The starting design is a 68-residue minibinder with two helices, directed at a KfrA N-terminal DNA-binding domain-containing protein from Burkholderiaceae. The target sequence used may represent only one domain of that protein.

Target sequence: MVKKEAKPPIAYSLEAQALQNIRNKLSGLLALLEVCEKDASAARRVWKAMKDDAEAVLVPMSQRQFLLWTDRTVLTAVGLESAPFYKVGNGTLNRYPELHEQVAIVTKDVRGLLQSANELAELSENQLARALRRERQRVKTLEEEVIRLRRKLRDSEDGVGALESEIRDLCRQHGLFRKPTLVKA

Starting design: SREAMREELRRLIALAEELLESVMSSAARHRRRSGGGDADLEAEARAIMDRIEARLRGTAMFLQVVSQ

Predicted starting complex, target first:
């Protein structure tokens, strides 16, 4: 065993393997999401398969299911290739906060998409029209959020400009000349 | 009609794509002008982009269902 300042070599290998496993699983799930959004029939078949076997994790729709997910059968069935998957410890995912957040988002998105594909396919024309009106409102709400975010971003930019000017004035006042530097409080 | 629904869904997809581009562009400009030091605003922009992408996927699925 070779010891170095930070970690032994086997610890780096195990950490790298754990990280790659999470990335492989997430990549497979994202690819599945893309296929299902373009093929409602595939999405419905996947949804029904999962309902037929509630104990098997064929497609993870929650973080907990993502940790337990090892069965690539659904990916193969929709024509996707993937590296082997392994179980993930809950503590392992917590070590990678960005991936942890992505897993939560993607599993929720998968659940919503598969449920929607099944539900929409069974709607009458009148029910579809109502669902379309709801879709319009959801996009409008996002537009309003984007407008508010853009205002916040502009206000932040304007505040930086004001501080840079103040710093430049203080530098002139003290006979100094240097590039303005802004540090957020 | 189904064709009217498809056309509306295509319009909503196009609008959502424009919103995504707008957020991406605004966030990139902010990082250049502010040095990228506002973690709260960066997190909010990321959350909004994620929601737009989820909406695009849902709207695309809707279009597929109406097209079959």
């Amino acid at each position: 065993m070779v010891k170095k300042e930070a970690k032994p070599p086997i610890a780096y290998s195990l950490e790298a393997q754990a990280l790659q496993n999470i990335r492989n699983k997430l990549s497979g799930l994202l690819a599945l999401l893309e296929v299902c959004e373009k093929d409602a029939s595939a999405a419905r078949r996947v949804w029904k398969a999962m309902k037929d076997d509630a104990e098997a994790v064929l497609v993870p729709m929650s973080q907990r299911q993502f940790l337990l997910w090892t069965d690539r059968t659904v990916l193969t069935a929709v024509g996707l290739e993937s590296a082997p998957f392994y179980k993930v410890g809950n503590g392992t995912l917590n070590r990678y906060p960005e991936l942890h957040e992505q897993v939560a988002i993607v599993t929720k998105d998968v659940r919503g998409l598969l449920q929607s594909a099944n539900e929409l396919a069974e709607l009458s024309e009148n029910q579809l029209a109502r669902a379309l009106r709801r879709e319009r409102q959801r996009v409008k709400t996002l537009e309003e959020e984007v407008i508010r975010l853009r205002r916040k971003l502009r206000d932040s930019e304007d505040g930086v400009g004001a501080l840079e000017s103040e710093i430049r004035d203080l530098c002139r006042q003290h006979g100094l000349f240097r590039k303005p530097t802004l540090v957020k409080a | 009609s189904r064709e009217a629904m498809r056309e509306e869904l295509r319009r909503l997809i196009a609008l959502a794509e424009e919103l995504l581009e707008s957020v991406m562009s605004s966030a990139a400009r902010h990082r250049r002008r502010s040095g990228g030091g506002d973690a709260d605003l960066e997190a909010e922009a990321r959350a909004i982009m994620d929601r737009i992408e989820a909406r695009l996927r849902g709207t695309a699925m809707f279009l597929q269902v109406v097209s079959q």

All structures and effects on binding described here are computed estimates, and none has been measured.

Both binder helices lie along a helical stretch of the target running from about E125 to E157. Binder M5, L9, L12, L15, L19 and V23 on the first helix, with I48 and I52 on the second, cover a hydrophobic stripe that includes target L132, V139, L142, V146 and L149. Salt bridges flank it, among them binder E8 to target R136 and binder R51 to target E145. Near the binder's C-terminus, M61 reaches target A40, L113 and A117.

## Candidate 1: I48L

Binder I48, in the second helix, rests against target E145 and L149. The swap I48L seems not to matter for predicted binding, and the starting design remains the working design. Leucine keeps both neighbours and adds target V146, which suggests that either isomer covers this patch adequately.

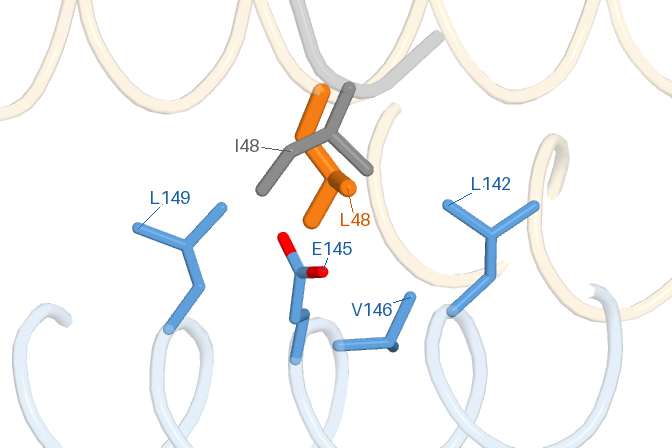
Swap I48L beside target L142, E145, V146 and L149, with the old side chain in gray, the new one in orange and target residues in blue. Dashes in these pictures mark polar contacts in a single prediction; some don't hold up in repeat predictions, and the text doesn't count them.

## Candidate 2: M5L/Q64N

Binder M5 lies on target L128, A129 and L132, while Q64 only grazes target residues E37 to A40. It would seem that M5L/Q64N leaves predicted affinity where it was, so neither swap is kept. L5 gives up target A129 but retains the leucines, and N64 settles against target A40. Both swaps preserve the chemical character of their positions, which may explain the tolerance.

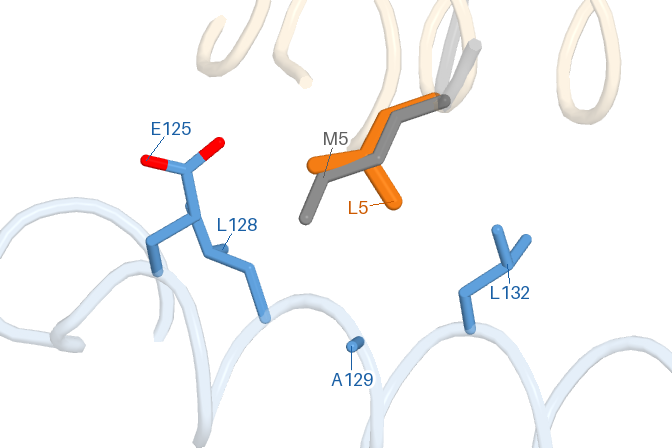
Swap M5L with target E125, L128, A129 and L132.

## Candidate 3: F62I

Binder F62, late in the second helix, sets its ring against target L120, L128, A131 and L132. The F62I variant is predicted to bind more strongly and becomes the working design. Isoleucine touches only target A131 and E135, while binder V66 moves onto target L128 and some packing elsewhere is lost. The contacts alone do not explain the gain, though a smaller side chain may let this end of the helix seat more comfortably.

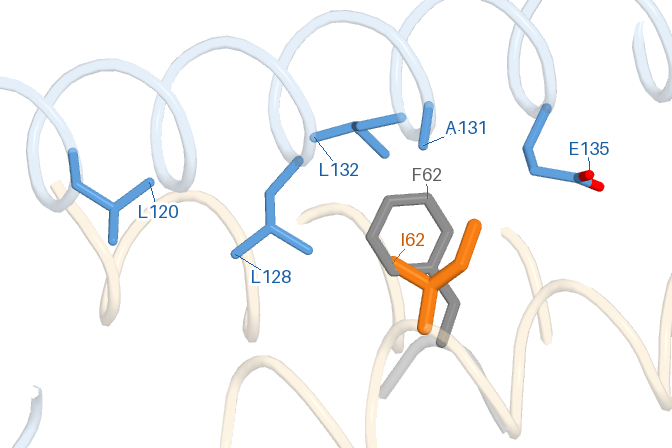
Swap F62I among target L120, L128, A131, L132 and E135.

## Candidate 4: S34A/I62V

Binder S34, at the end of the first helix, brushes target S156, E157 and V160, and I62 meets target A131 and E135. With S34A/I62V, modelled binding stays where it was, and the working design is unchanged. A34 remains peripheral, and V62 keeps target A131 while losing E135. A compact, branched hydrophobic residue appears sufficient at position 62.

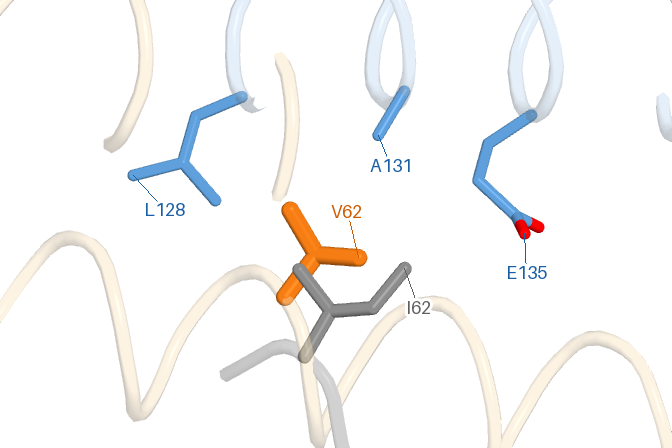
Swap I62V near target L128, A131 and E135.

## Candidate 5: M49A/D50H/A60K

Binder M49, D50 and A60 all belong to the second helix, and none has a stable contact with the target. In the M49A/D50H/A60K variant, predicted recognition is poorer than in the working design, and the swaps are dropped. A49 stays out of contact, H50 skims target I105 and D109, and K60 skims target E37. These contacts do not account for the decline. Losing methionine could weaken the binder's own packing, but no single swap can be blamed.

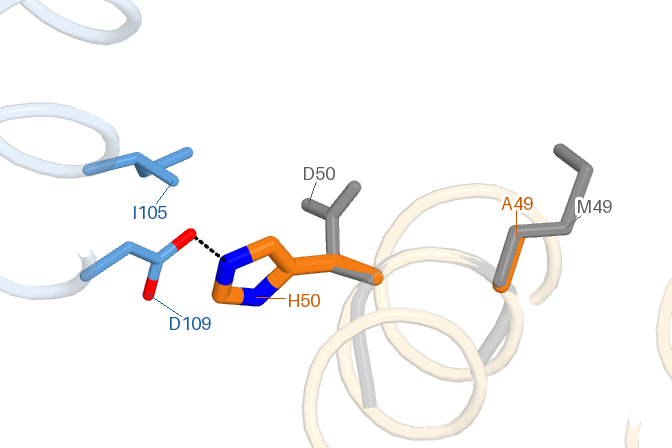
Swaps D50H and M49A with target I105 and D109, the old binder laid onto the new pose.

## Candidate 6: S22T/R55Q

Binder S22 forms a hydrogen bond to target R150. Binder R55 makes a salt bridge with target E135 and touches L142, but also sits against the similarly charged target R138. Given S22T/R55Q, the model expects unaltered binding, and the pair is not adopted. T22 exchanges its hydrogen bond for packing on target V146 and R150. Q55 hydrogen-bonds to target E135 and lies along R138, V139 and L142. Relief of charge repulsion may offset the lost salt bridge.

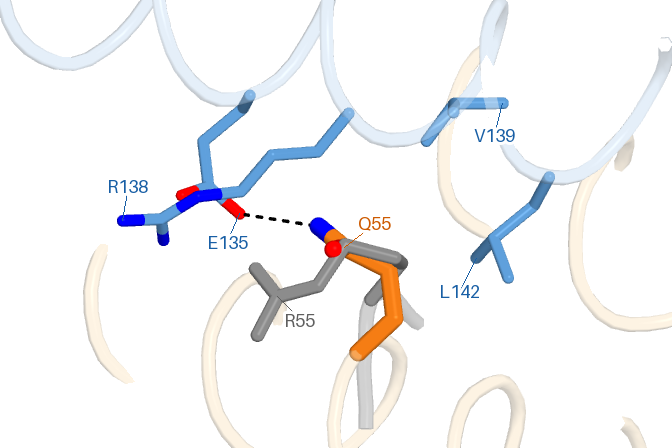
Swap R55Q beside target E135, R138, V139 and L142.

## Candidate 7: L9H/I52M

Binder L9 covers target L132, and binder I52 covers target L142. In the prediction, L9H/I52M seems to hurt binding severely, so the working design stands. Both new residues keep the same partners, but binder T59 loses its hydrogen bond to target E135 and binder I62 leaves that residue too. A polar imidazole on the hydrophobic stripe is a plausible cause, although the more flexible methionine may contribute.

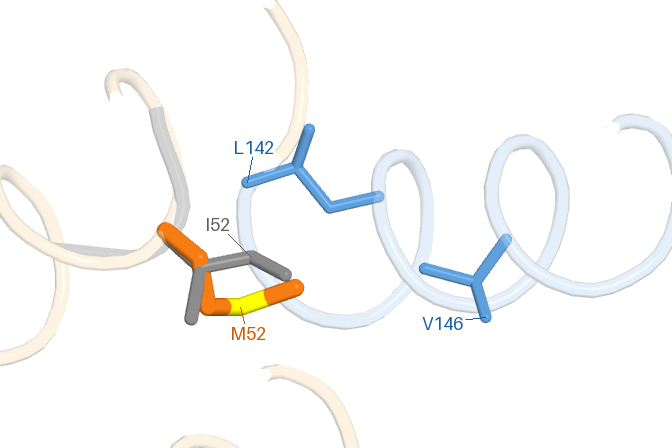
Swap I52M near target L142 and V146, the old binder laid onto the new pose.

## Candidate 8: A16Y/D50H/G58Y

Binder A16, in the first helix, and D50 and G58, in the second, have no lasting contact with the target. It would seem that A16Y/D50H/G58Y leaves predicted affinity higher, and this becomes the working design. Y16 hydrogen-bonds to target E135 and packs against V139 and L142. Y58 spans target S116, L120 and E135, while H50 meets target I105 and hydrogen-bonds to D109.

The tyrosines probably fill space that alanine and glycine left empty, and histidine removes a negative charge near a target aspartate. The credit cannot be divided among them, and the presence of D50H in candidate 5 shows that it does not ensure a gain.

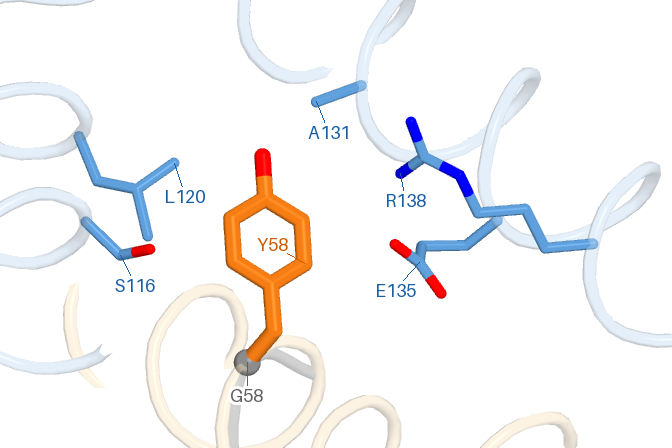
Swap G58Y among target S116, L120, A131, E135 and R138, the old binder laid onto the new pose.

## Candidate 9: M61L/Q64S

Binder M61 now rests on target A40, L113, A117 and L120, and Q64 hydrogen-bonds to the target backbone at E37 and A40. The M61L/Q64S variant probably binds more strongly, according to the model, and takes over as the working design. L61 keeps the methionine's neighbours, adds target E37 and S116, and forms a backbone-to-backbone hydrogen bond with E37. S64 bonds to the target backbone at K38 and A40. Together, the shorter side chains may let the helix approach this site more closely.

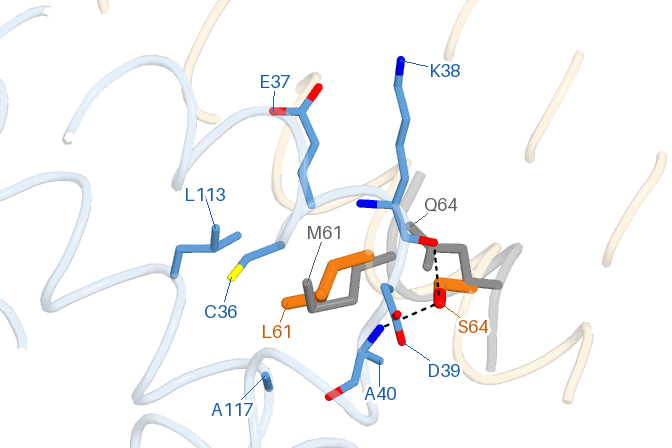
Swaps M61L and Q64S with target C36, E37, K38, D39, A40, L113 and A117.

## Candidate 10: S34T/I48L

Binder S34 is still at the fringe near target S156, E157 and V160, and I48 now touches only target L149. When it comes to S34T/I48L, computed binding holds level, and neither swap is carried forward. T34 lies against target E157 and V160, and L48 adds target E145 and V146, while binder A45 loses target L149. The packing around position 48 may be largely redistributed, with little net benefit.

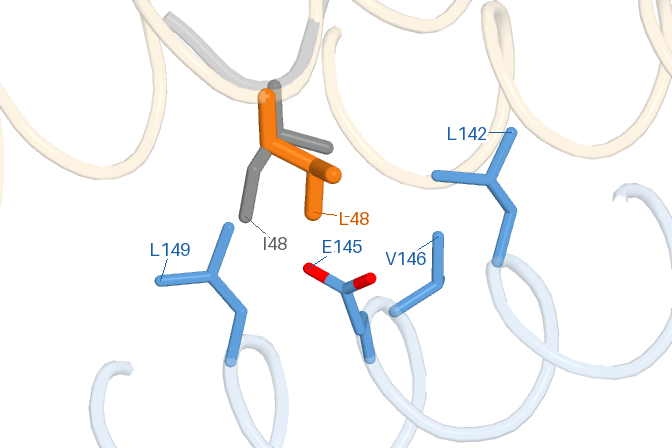
Swap I48L beside target L142, E145, V146 and L149.

## Candidate 11: S34T/V65I

The marginal binder S34 is swapped here along with V65, which touches target L128. In the S34T/V65I variant, predicted recognition equals that of the working design, which is retained. T34 again reaches target E157 and V160, and I65 shifts to target A40 and L120. Binder L61 loses its backbone bond to target E37, so either that bond is dispensable or the new packing compensates.

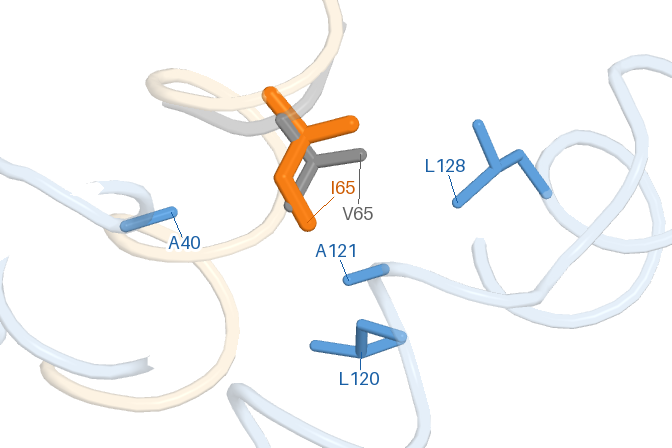
Swap V65I among target A40, L120, A121 and L128.

## Candidate 12: M5L/S22L/I48L

Binder M5 contacts target L128, A129 and L132, S22 bonds to target R150, and I48 sits on target L149. Given M5L/S22L/I48L, the model expects much the same binding, and the swaps are set aside. L5 moves toward target E125 while keeping A129, L22 lies against target R150, and L48 again adds target E145 and V146. Leucine seems acceptable at all three positions without offering an advantage.

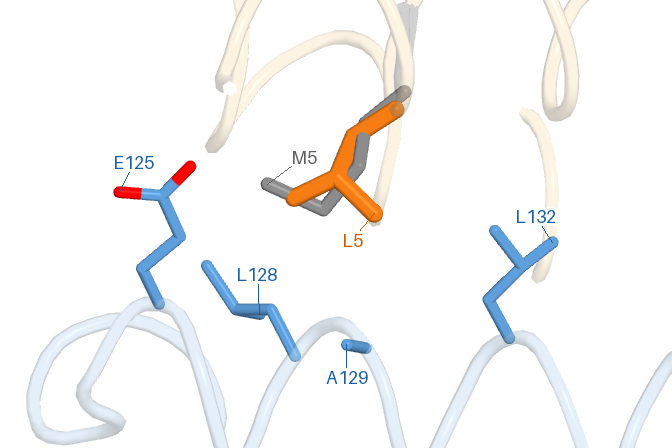
Swap M5L with target E125, L128, A129 and L132.

## Candidate 13: S22L

Here binder S22, the hydrogen-bond partner of target R150, is swapped alone. S22L appears to make no difference to predicted binding and is not kept. Leucine cannot reproduce the bond but packs against the arginine. As with threonine in candidate 6, nonpolar contact seems an adequate substitute.

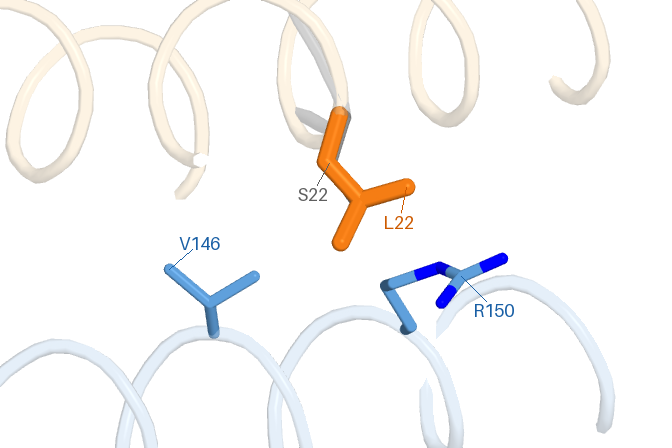
Swap S22L beside target V146 and R150.

## Candidate 14: V65I

Binder V65, which lies against target L128, is also swapped on its own. It would seem that V65I leaves modelled affinity unchanged, and valine stays. Isoleucine again trades target L128 for A40 and L120, apparently exchanging one hydrophobic surface for another of similar value.

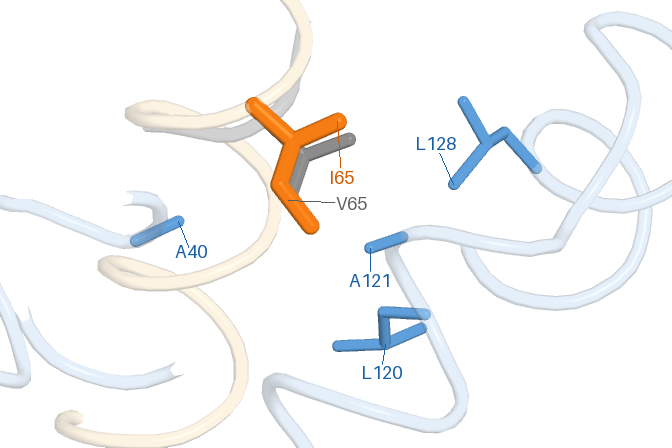
Swap V65I among target A40, L120, A121 and L128.

## Candidate 15: Y16R/L19V/A45G

Binder Y16 bonds to target E135 and covers V139 and L142. Binder L19 rests on target L142, E143 and V146, and A45 touches target L149. The Y16R/L19V/A45G variant is predicted to bind far less strongly and is discarded. R16 gains a salt bridge with target E135 and keeps V139 but leaves L142, while V19 and G45 scarcely reach the target. The likely cost is lost hydrophobic coverage, perhaps compounded by glycine destabilizing the helix, though the three effects cannot be separated.

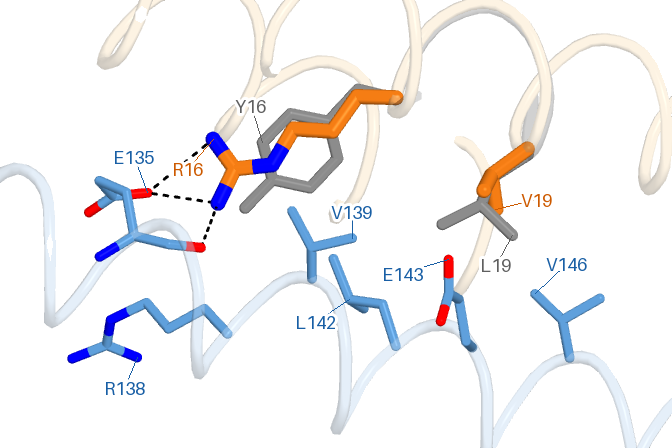
Swaps Y16R and L19V with target E135, R138, V139, L142, E143 and V146.

## What the target asks of a binder

The best design is candidate 9, which differs from the start by A16Y/D50H/G58Y/M61L/F62I/Q64S. It is predicted to bind far better than the starting design, with a confidently modelled interface.

Final design: SREAMREELRRLIALYEELLESVMSSAARHRRRSGGGDADLEAEARAIMHRIEARLRYTALILSVVSQ

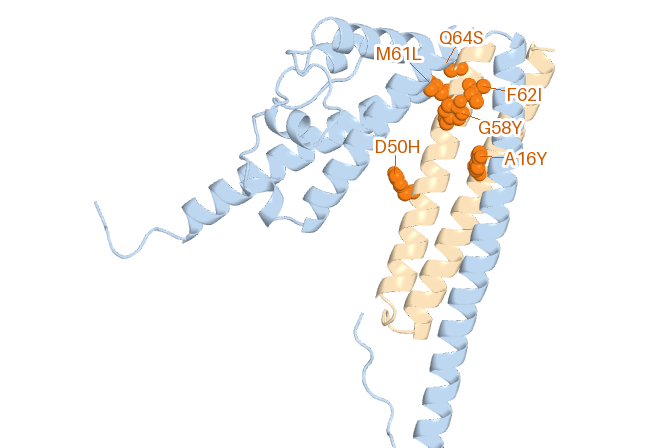
The final complex, with the target in pale blue, the binder in pale orange and the side chains that differ from the start as orange spheres.

The predictions favor continuous hydrophobic coverage of the target stripe from L128 to L149, supplied by binder L9, L19, I52 and their neighbours. They also favor, as a group, tyrosines at binder positions 16 and 58 around target E135 and histidine at 50 beside target D109. Toward the binder's C-terminus, they prefer isoleucine or valine to phenylalanine at 62, and leucine at 61 paired with serine at 64, facing the target's E37 to A40 segment.

Binder positions 5, 22, 34, 48, 55 and 65 tolerate the alternatives tried, and extra contacts there bring no predicted gain. The combinations to avoid are those that put a polar residue against target L132 or withdraw packing from target L142, V146 and L149, even when a new salt bridge comes with the change.